# Interface substitutions in a minibinder against a *Thalassotalea* STAS/SEC14 domain-containing protein

The target, a STAS/SEC14 domain-containing protein from *Thalassotalea*: MLYRLSFGYIKKLSENTAEVIVNNNVTFTLEMVEEYETFLQQHYSNKLGILVNKINRYTYTPEAQLCIGSLSNIAAFAIVHYHPFDAKQTNILAHARSVDKLNMKTFDGYQLGRECALNWLKLELQNCHS

The starting design, a 71-residue minibinder: MTRAELRRRLGPAEFDALMGAIYRLVARVQAKAEAEAEKYSSEGRQREAFHRTRVASYPQMREIRRQLNER

Predicted complex (target, then binder):
């Protein structure tokens, strides 16, 4: 259920939900995006909900920021924040990707955000087809 | 190698030129992805087009990053 990758961990929460934790001080690269995409394509075949658990601080290269989360079967991203830095980084990504219309919602980790995020992902996956 | 270490090794002018090249390529890839996606009316097909176009550009983006890291 827990899988170690070069940037951190992916936990398979269900057949359609994954939790992603990036290690502290990682600069997320395009090679890591490719590893992430390969993992998701190997382990999930249907619509997918991603819980991005920002317990650690990390950044993206411009090319990784352009490409992360572009897999077409990802129906929703729930972003759980624990630090203002995380909120800033999420805002920068959302702005750069605004034309993609990524289905993203942020949750405060200190206000039961992880539980709320999982519930929201369930609802979003129930509303999606193909 | 960190950005600070690389900037120190290359000098500010060359570092800025290579970083500018990465940002310009990223902008071109995004514009190409947008143009490709607009050929389709379905959001699902538009998202596939965004992804496909970005994946097709991975080798070029990796090459510029490699050049920056080698210098």
């Amino acid at each position: 259920m827990l899988y170690r990758l070069s940037f951190g961990y992916i936990k398979k929460l269900s057949e359609n939900t994954a939790e992603v934790i990036v290690n502290n001080n990682v600069t997320f690269t395009l090679e890591m995006v490719e590893e992430y995409e390969t993992f998701l394509q190997q382990h999930y075949s249907n619509k997918l909900g991603i819980l991005v658990n920002k317990i650690n601080r990390y950044t993206y290269t411009p090319e990784a920021q352009l490409c992360i989360g572009s897999l077409s079967n990802i129906a929703a991203f729930a972003i759980v924040h624990y630090h203002p830095f995380d909120a800033k980084q999420t805002n920068i990504l959302a702005h750069a990707r605004s034309v993609d219309k990524l289905n993203m919602k942020t949750f405060d980790g200190y206000q039961l955000g992880r539980e709320c995020a999982l519930n929201w992902l369930k609802l979003e996956l129930q509303n999606c087809h193909s | 190698m960190t950005r600070a270490e690389l900037r120190r090794r290359l000098g500010p002018a060359e570092f800025d030129a290579l970083m500018g090249a990465i940002y310009r390529l990223v902008a071109r890839v995004q514009a190409k992805a947008e143009a490709e996606a607009e050929k389709y009316s379905s959001e699902g097909r538009q998202r596939e087009a965004f992804h496909r176009t970005r994946v097709a550009s991975y080798p070029q983006m990796r090459e510029i990053r490699r050049q920056l890291n080698e210098r």

The binder's second and third helices lie across a largely helical site. Target residues Leu30, Pro62, Leu66, Cys67 and Val99 offer nonpolar surface, while Glu31, Glu34, Glu37, Glu63 and Asp100 supply negative charge. A target loop containing Ser70, Leu71 and Ser72 extends the site.

All structures and binding effects described here, however plausible, are computed rather than measured. Each candidate is made from and compared with the template, the best design up to that point.

## Arg62 to Met

Changing binder Arg62 to Met is predicted to destabilize the complex greatly. This third-helix arginine rests against target Leu30, Glu31 and Glu34, forming a salt bridge with the last. Methionine is long but uncharged, and the candidate has no reliable modelled placement, which suggests that the charge matters.

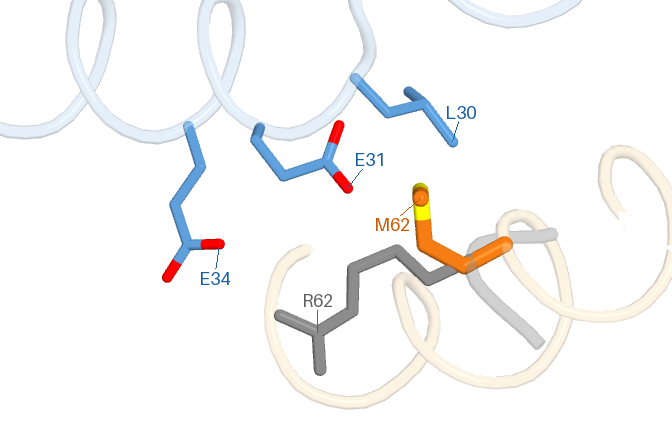
Arg62 to Met, with the old side chain in gray, the new one in orange, and target Leu30, Glu31 and Glu34 in blue. These views use one predicted model apiece and draw its polar contacts as dashes; the description keeps to bonds found in a majority of the models.

## Arg65 to Asn

The substitution of Arg65 to Asn, one turn further along the binder, is predicted to destabilize the complex. Arginine contacts target Thr61 and pairs with Glu63. The candidate's binding mode is uncertain, but a short, neutral amide cannot reproduce that salt bridge.

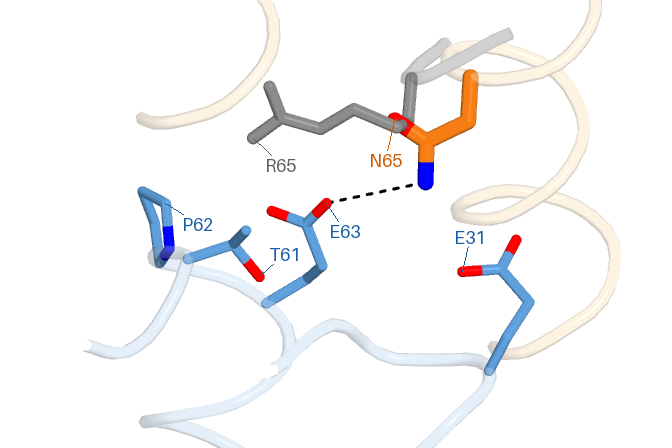
Arg65 to Asn beside target Glu31, Thr61, Pro62 and Glu63.

## Arg62 to Ala

A large destabilization is predicted when binder Arg62 is changed to Ala. A methyl group offers neither charge for target Glu34 nor much reach toward Leu30 and Glu31, and no dependable arrangement emerges. Since long and short neutral residues both fare poorly, the lost salt bridge is the likeliest shared cause.

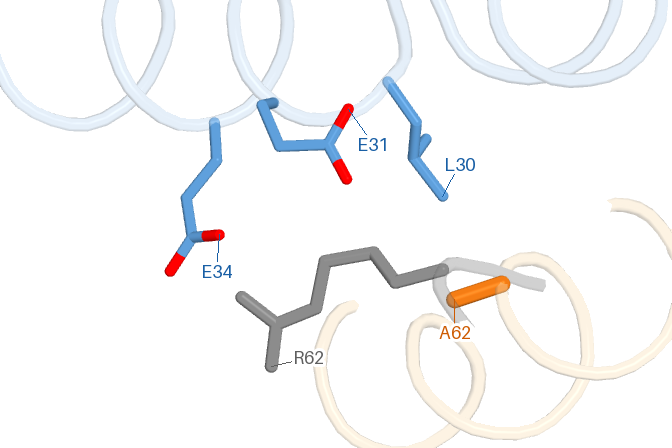
Arg62 to Ala with target Leu30, Glu31 and Glu34.

## Ile22 to Met

On the binder's second helix, Ile22 to Met is predicted to stabilize the complex greatly. Isoleucine touches target Pro62, whereas methionine lies against Glu63. Binder Met19 now meets Pro62, and binder Gln30 gains a hydrogen bond to the backbone of target Ala96. The flexible, unbranched side chain may let the whole helix settle more closely. This candidate becomes the template.

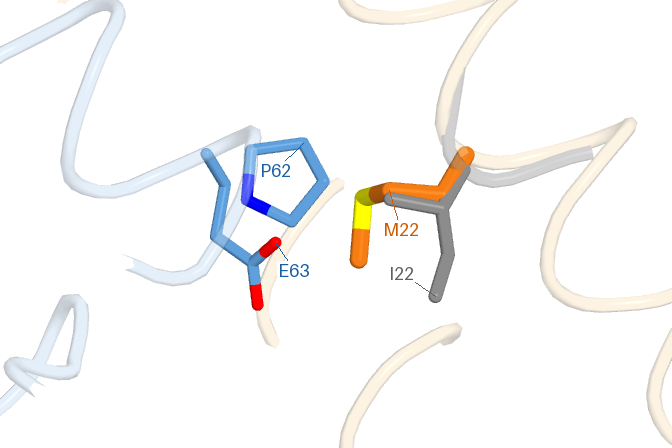
Ile22 to Met near target Pro62 and Glu63.

## Glu43 to Ile and Tyr58 to His

Together, Glu43 to Ile and Tyr58 to His on the third helix are predicted to destabilize the complex severely. Binder Glu43 has no steady partner, while Tyr58 contacts target Leu30, Glu34 and Cys67 and hydrogen-bonds to Glu37. The candidate cannot be placed reliably. The smaller histidine may fall short of these partners, although neither substitution is tested alone.

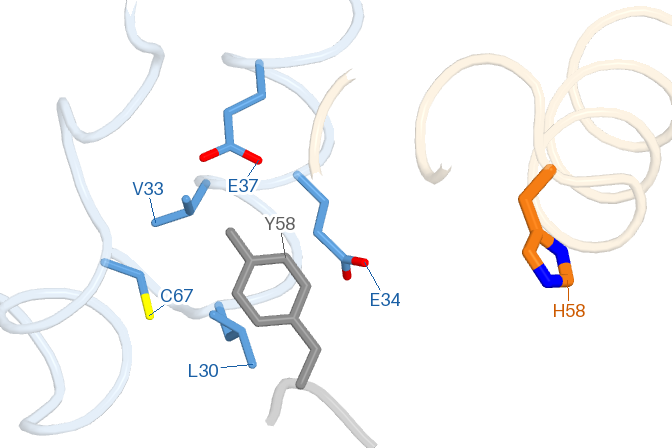
Tyr58 to His, overlaid on the earlier design's pose, with target Leu30, Glu34, Glu37 and Cys67.

## Glu34 to Val

Predicted stability is essentially unchanged by converting the binder's own Glu34 to Val. Both side chains touch target Val99 from the second helix, so this contact apparently needs no charge and gains little from a more hydrophobic residue. The template keeps glutamate.

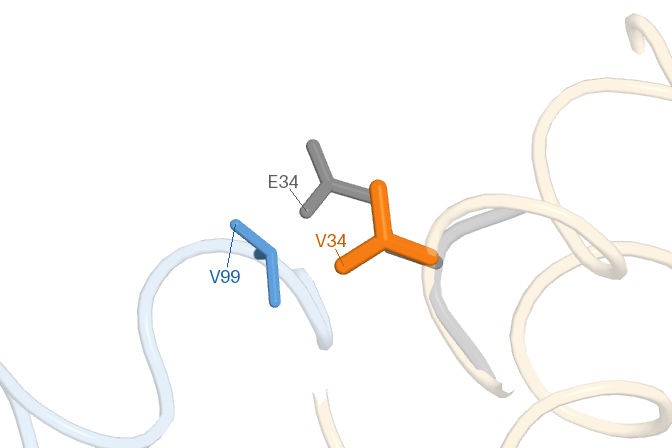
Binder Glu34 to Val next to target Val99.

## Arg54 to Tyr

Binder Arg54 to Tyr is predicted neither to stabilize nor to destabilize the complex appreciably. From the third helix, arginine lies on target Leu66 and Cys67, hydrogen-bonds to the Leu66 backbone and pairs with Asp100, but sits near the positive Arg97. Tyrosine keeps the packing, adds target Ser70 and hydrogen-bonds to Asp100. These contacts and relief from repulsion may offset the lost salt bridge and backbone bond. The substitution is not retained.

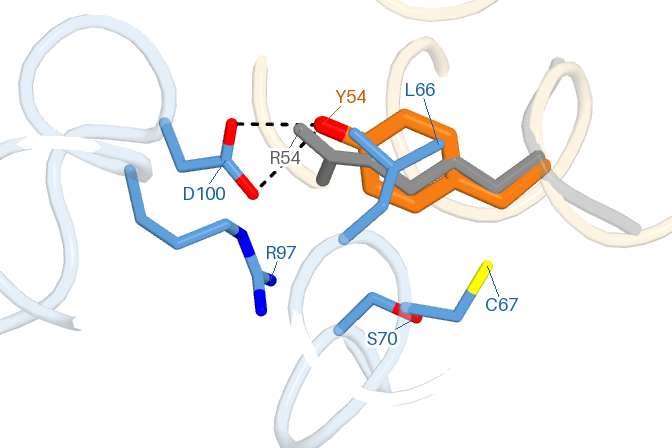
Arg54 to Tyr among target Leu66, Cys67, Ser70, Arg97 and Asp100.

## Tyr23 to Leu and Arg65 to Ala

Combining Tyr23 to Leu with Arg65 to Ala in the binder is predicted to destabilize the complex. Leucine preserves the second helix's contact with target Pro62, though binder Met19 loses its own. Alanine gives up target Thr61 and the salt bridge to Glu63, which it only grazes. That loss echoes the asparagine result, but a contribution from position 23 cannot be excluded.

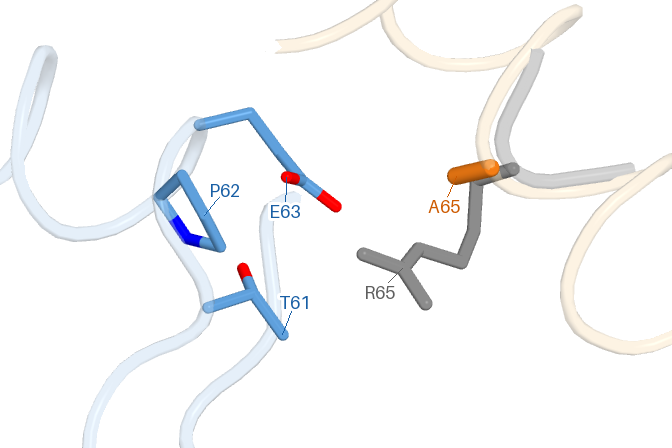
Arg65 to Ala with target Thr61, Pro62 and Glu63.

## Arg54 to Gln and Tyr58 to Ser

For the binder pair Arg54 to Gln and Tyr58 to Ser, the prediction is a strongly destabilized complex. No trustworthy geometry is obtained. Glutamine cannot form the salt bridge to target Asp100, and serine lacks the ring that covers target Leu30, Glu34 and Cys67. Either loss, or both, could be responsible.

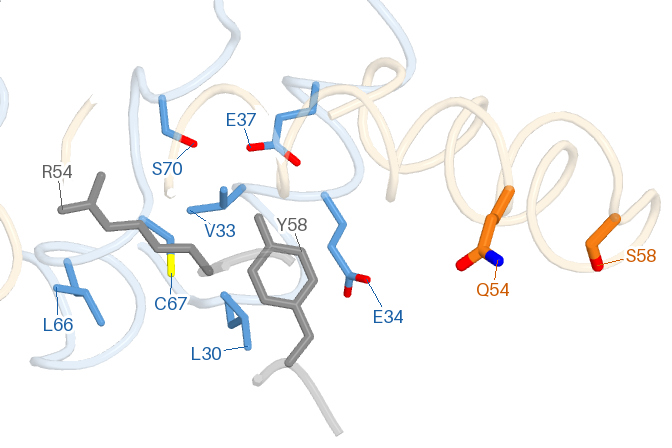
Arg54 to Gln and Tyr58 to Ser, superimposed on the earlier design's pose, with target Leu30, Glu34, Glu37, Leu66 and Cys67.

## Met61 to Val

Met61 to Val, on the binder's third helix, is predicted to destabilize the complex greatly. Methionine fits against target Leu30 and Glu63, whereas the valine candidate has no well-defined placement. A short, branched side chain probably cannot fill the same space.

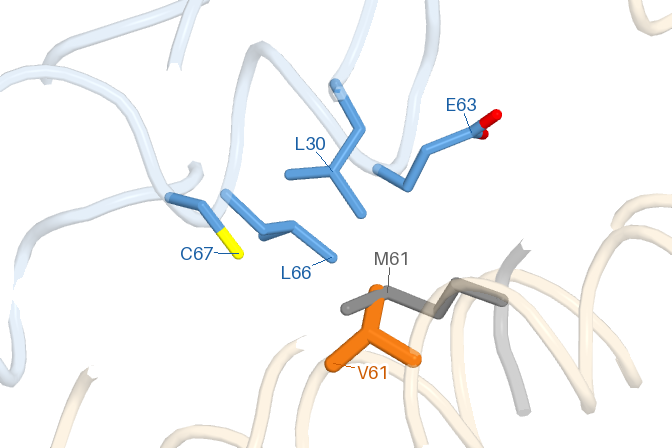
Met61 to Val amid target Leu30, Glu63, Leu66 and Cys67.

## Glu43 to Asn

With binder Glu43 changed to Asn, the complex is predicted to be about as stable as before. Glutamate makes no lasting contact, and asparagine merely brushes target Asp100 and Lys101, as befits a peripheral position. Binder Gln30 loses its bond to the target Ala96 backbone at no evident net cost. The template stays as it is.

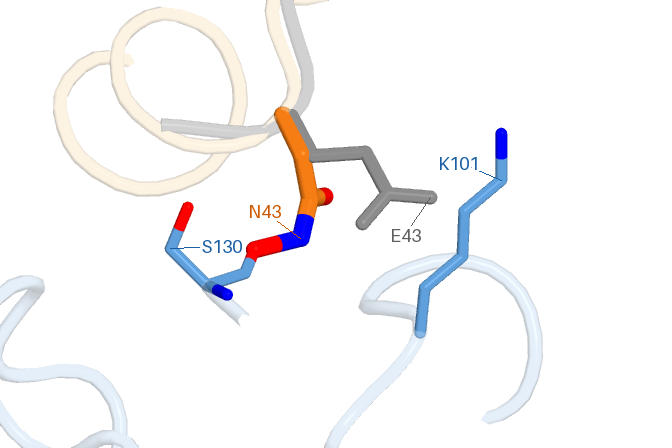
Glu43 to Asn with target Lys101 and Ser130.

## Met61 to Ser

Shortening binder Met61 to Ser is predicted to destabilize the complex sharply. As with valine, the bound arrangement is unresolved. Small, polar serine presumably cannot replace the packing that methionine provides against target Leu30 and Glu63.

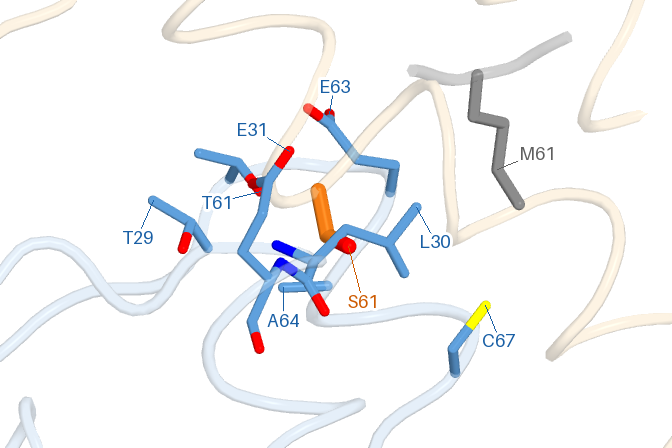
Met61 to Ser, laid onto the earlier design's pose, with target Leu30, Thr61, Glu63 and Cys67.

## Glu48 to Ala

The binder substitution Glu48 to Ala is predicted to destabilize the complex by a wide margin. This third-helix glutamate touches only Ser72 in the target loop, yet without it the binder cannot be positioned with confidence. So modest a contact does not explain the size of the effect.

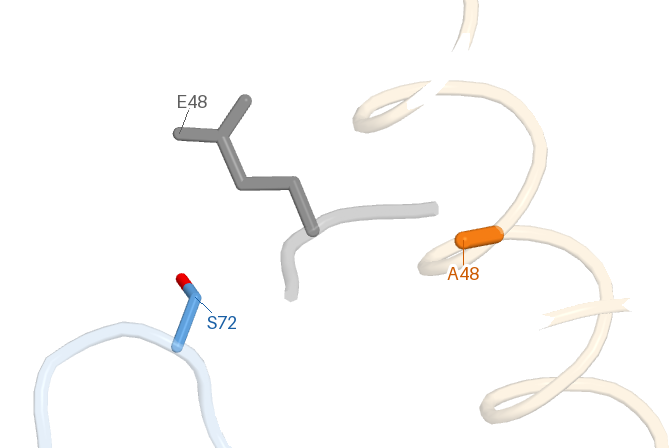
Glu48 to Ala, overlaid on the earlier design's pose, beside target Ser72.

## Arg54 to Lys

Changing binder Arg54 to Lys is predicted to stabilize the complex. Lysine keeps the packing with target Leu66 and Cys67, the backbone hydrogen bond and the Asp100 salt bridge, and remains near Arg97. Binder Gln30 gains a hydrogen bond to target Asp100, while binder His51 switches its bond from target Ser70 to Glu37. The smaller charged group may leave its neighbours room to adjust. Lys54 joins Met22 in the template.

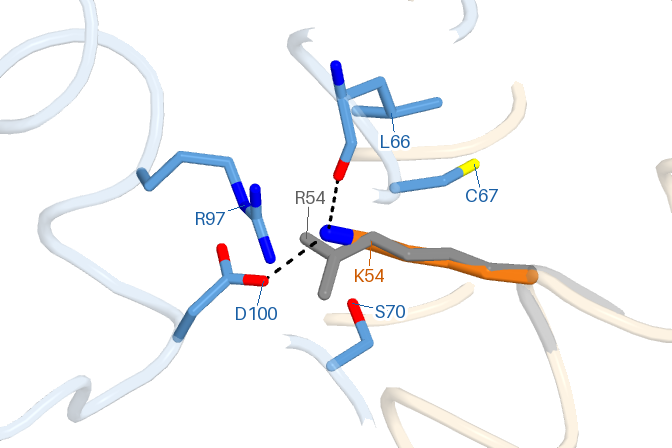
Arg54 to Lys among target Leu66, Cys67, Ser70, Arg97 and Asp100.

## Arg3 to Asn and Tyr58 to Arg

Introduced together, binder Arg3 to Asn and Tyr58 to Arg are predicted to stabilize the complex. Position 3, on the first helix, has no steady target contact in either form. Arg58 retains the contacts with target Leu30, Glu34 and Cys67 and replaces the hydrogen bond to Glu37 with salt bridges to Glu34 and Glu37. Charge complementarity is a plausible explanation, though the substitutions are not separated.

Elsewhere, binder His51 returns its hydrogen bond to target Ser70, binder Met61 shifts from target Leu30 to Leu66, and binder Val26 leaves target Glu63. Both substitutions are carried forward.

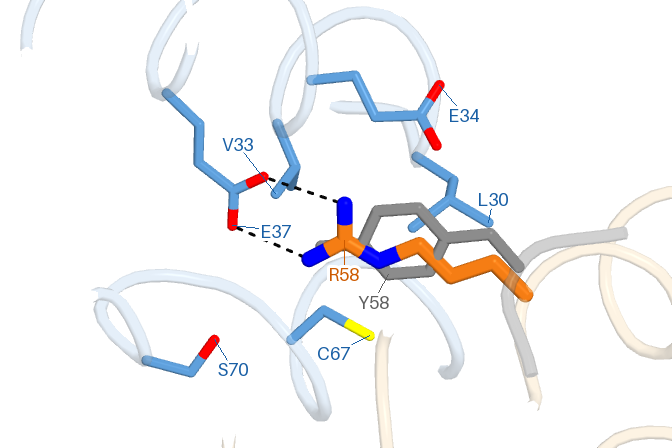
Tyr58 to Arg with target Leu30, Glu34, Glu37 and Cys67.

## Glu48 to Lys and Met61 to Gln

Pairing Glu48 to Lys with Met61 to Gln in the binder is predicted to destabilize the complex severely. The first reverses a charge beside target Ser72, and the second puts a polar amide where methionine meets target Glu63 and Leu66. The new contacts cannot be established. Both positions are sensitive to other single substitutions, so either may contribute.

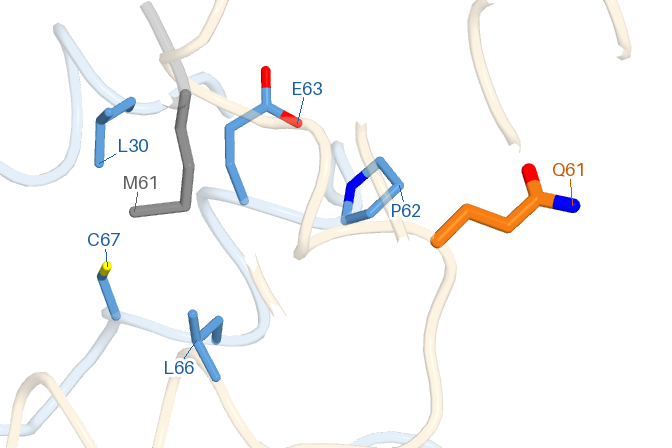
Met61 to Gln, superimposed on the earlier design's pose, with target Leu30, Glu63, Leu66 and Cys67.

## Lys54 to Trp

A greatly destabilized complex is predicted for binder Lys54 to Trp. Tryptophan still touches target Leu66 and Cys67 but loses the backbone hydrogen bond and, unlike tyrosine, makes no bond to Asp100. Binder Val29 and Gln30 also part from target Leu66, and binder Val26 trades target Pro62 for Glu63, suggesting that the bulky ring displaces the second helix. The template keeps lysine.

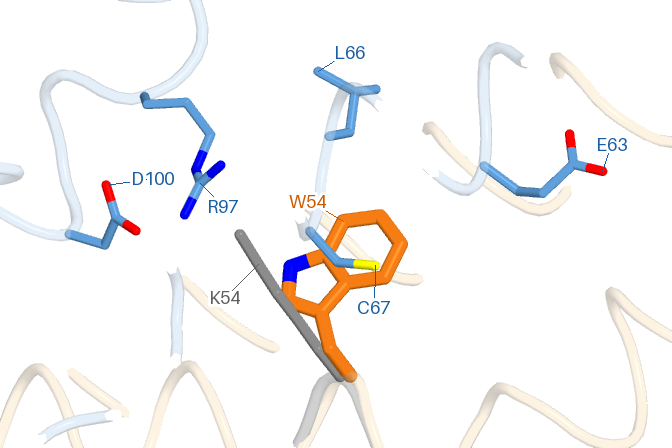
Lys54 to Trp among target Glu63, Leu66, Cys67, Arg97 and Asp100.

## The resulting design and the target's preferences

The best design carries Arg3 to Asn, Ile22 to Met, Arg54 to Lys and Tyr58 to Arg. Its complex is modelled with confidence and is predicted to be far more stable than the starting one.

Its sequence: MTNAELRRRLGPAEFDALMGAMYRLVARVQAKAEAEAEKYSSEGRQREAFHRTKVASRPQMREIRRQLNER

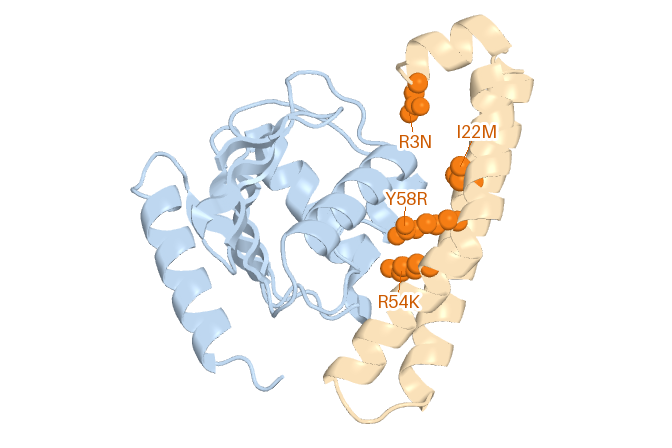
The whole complex, with the target in pale blue, the binder in pale orange and the side chains that differ from the start as orange spheres.

The predictions favor a third helix that presents long, positive side chains to the target's acids: Lys54 to Asp100, Arg58 to Glu34 and Glu37, Arg62 to Glu34, and Arg65 to Glu63. They also favor flexible methionines at binder positions 22 and 61, within a packing surface where binder Met19, Tyr23, Val26 and Val29 cover target Pro62 and Leu66. Binder Glu48 is worth keeping, although its role is unexplained, whereas positions 34 and 43 tolerate valine and asparagine, respectively.

They disfavor neutral replacements at binder positions 62 and 65, short side chains at 61, and tryptophan at 54, where every tolerated residue bonds to target Asp100. Histidine and serine at 58 also look best avoided, though all the evidence at that position comes from paired substitutions.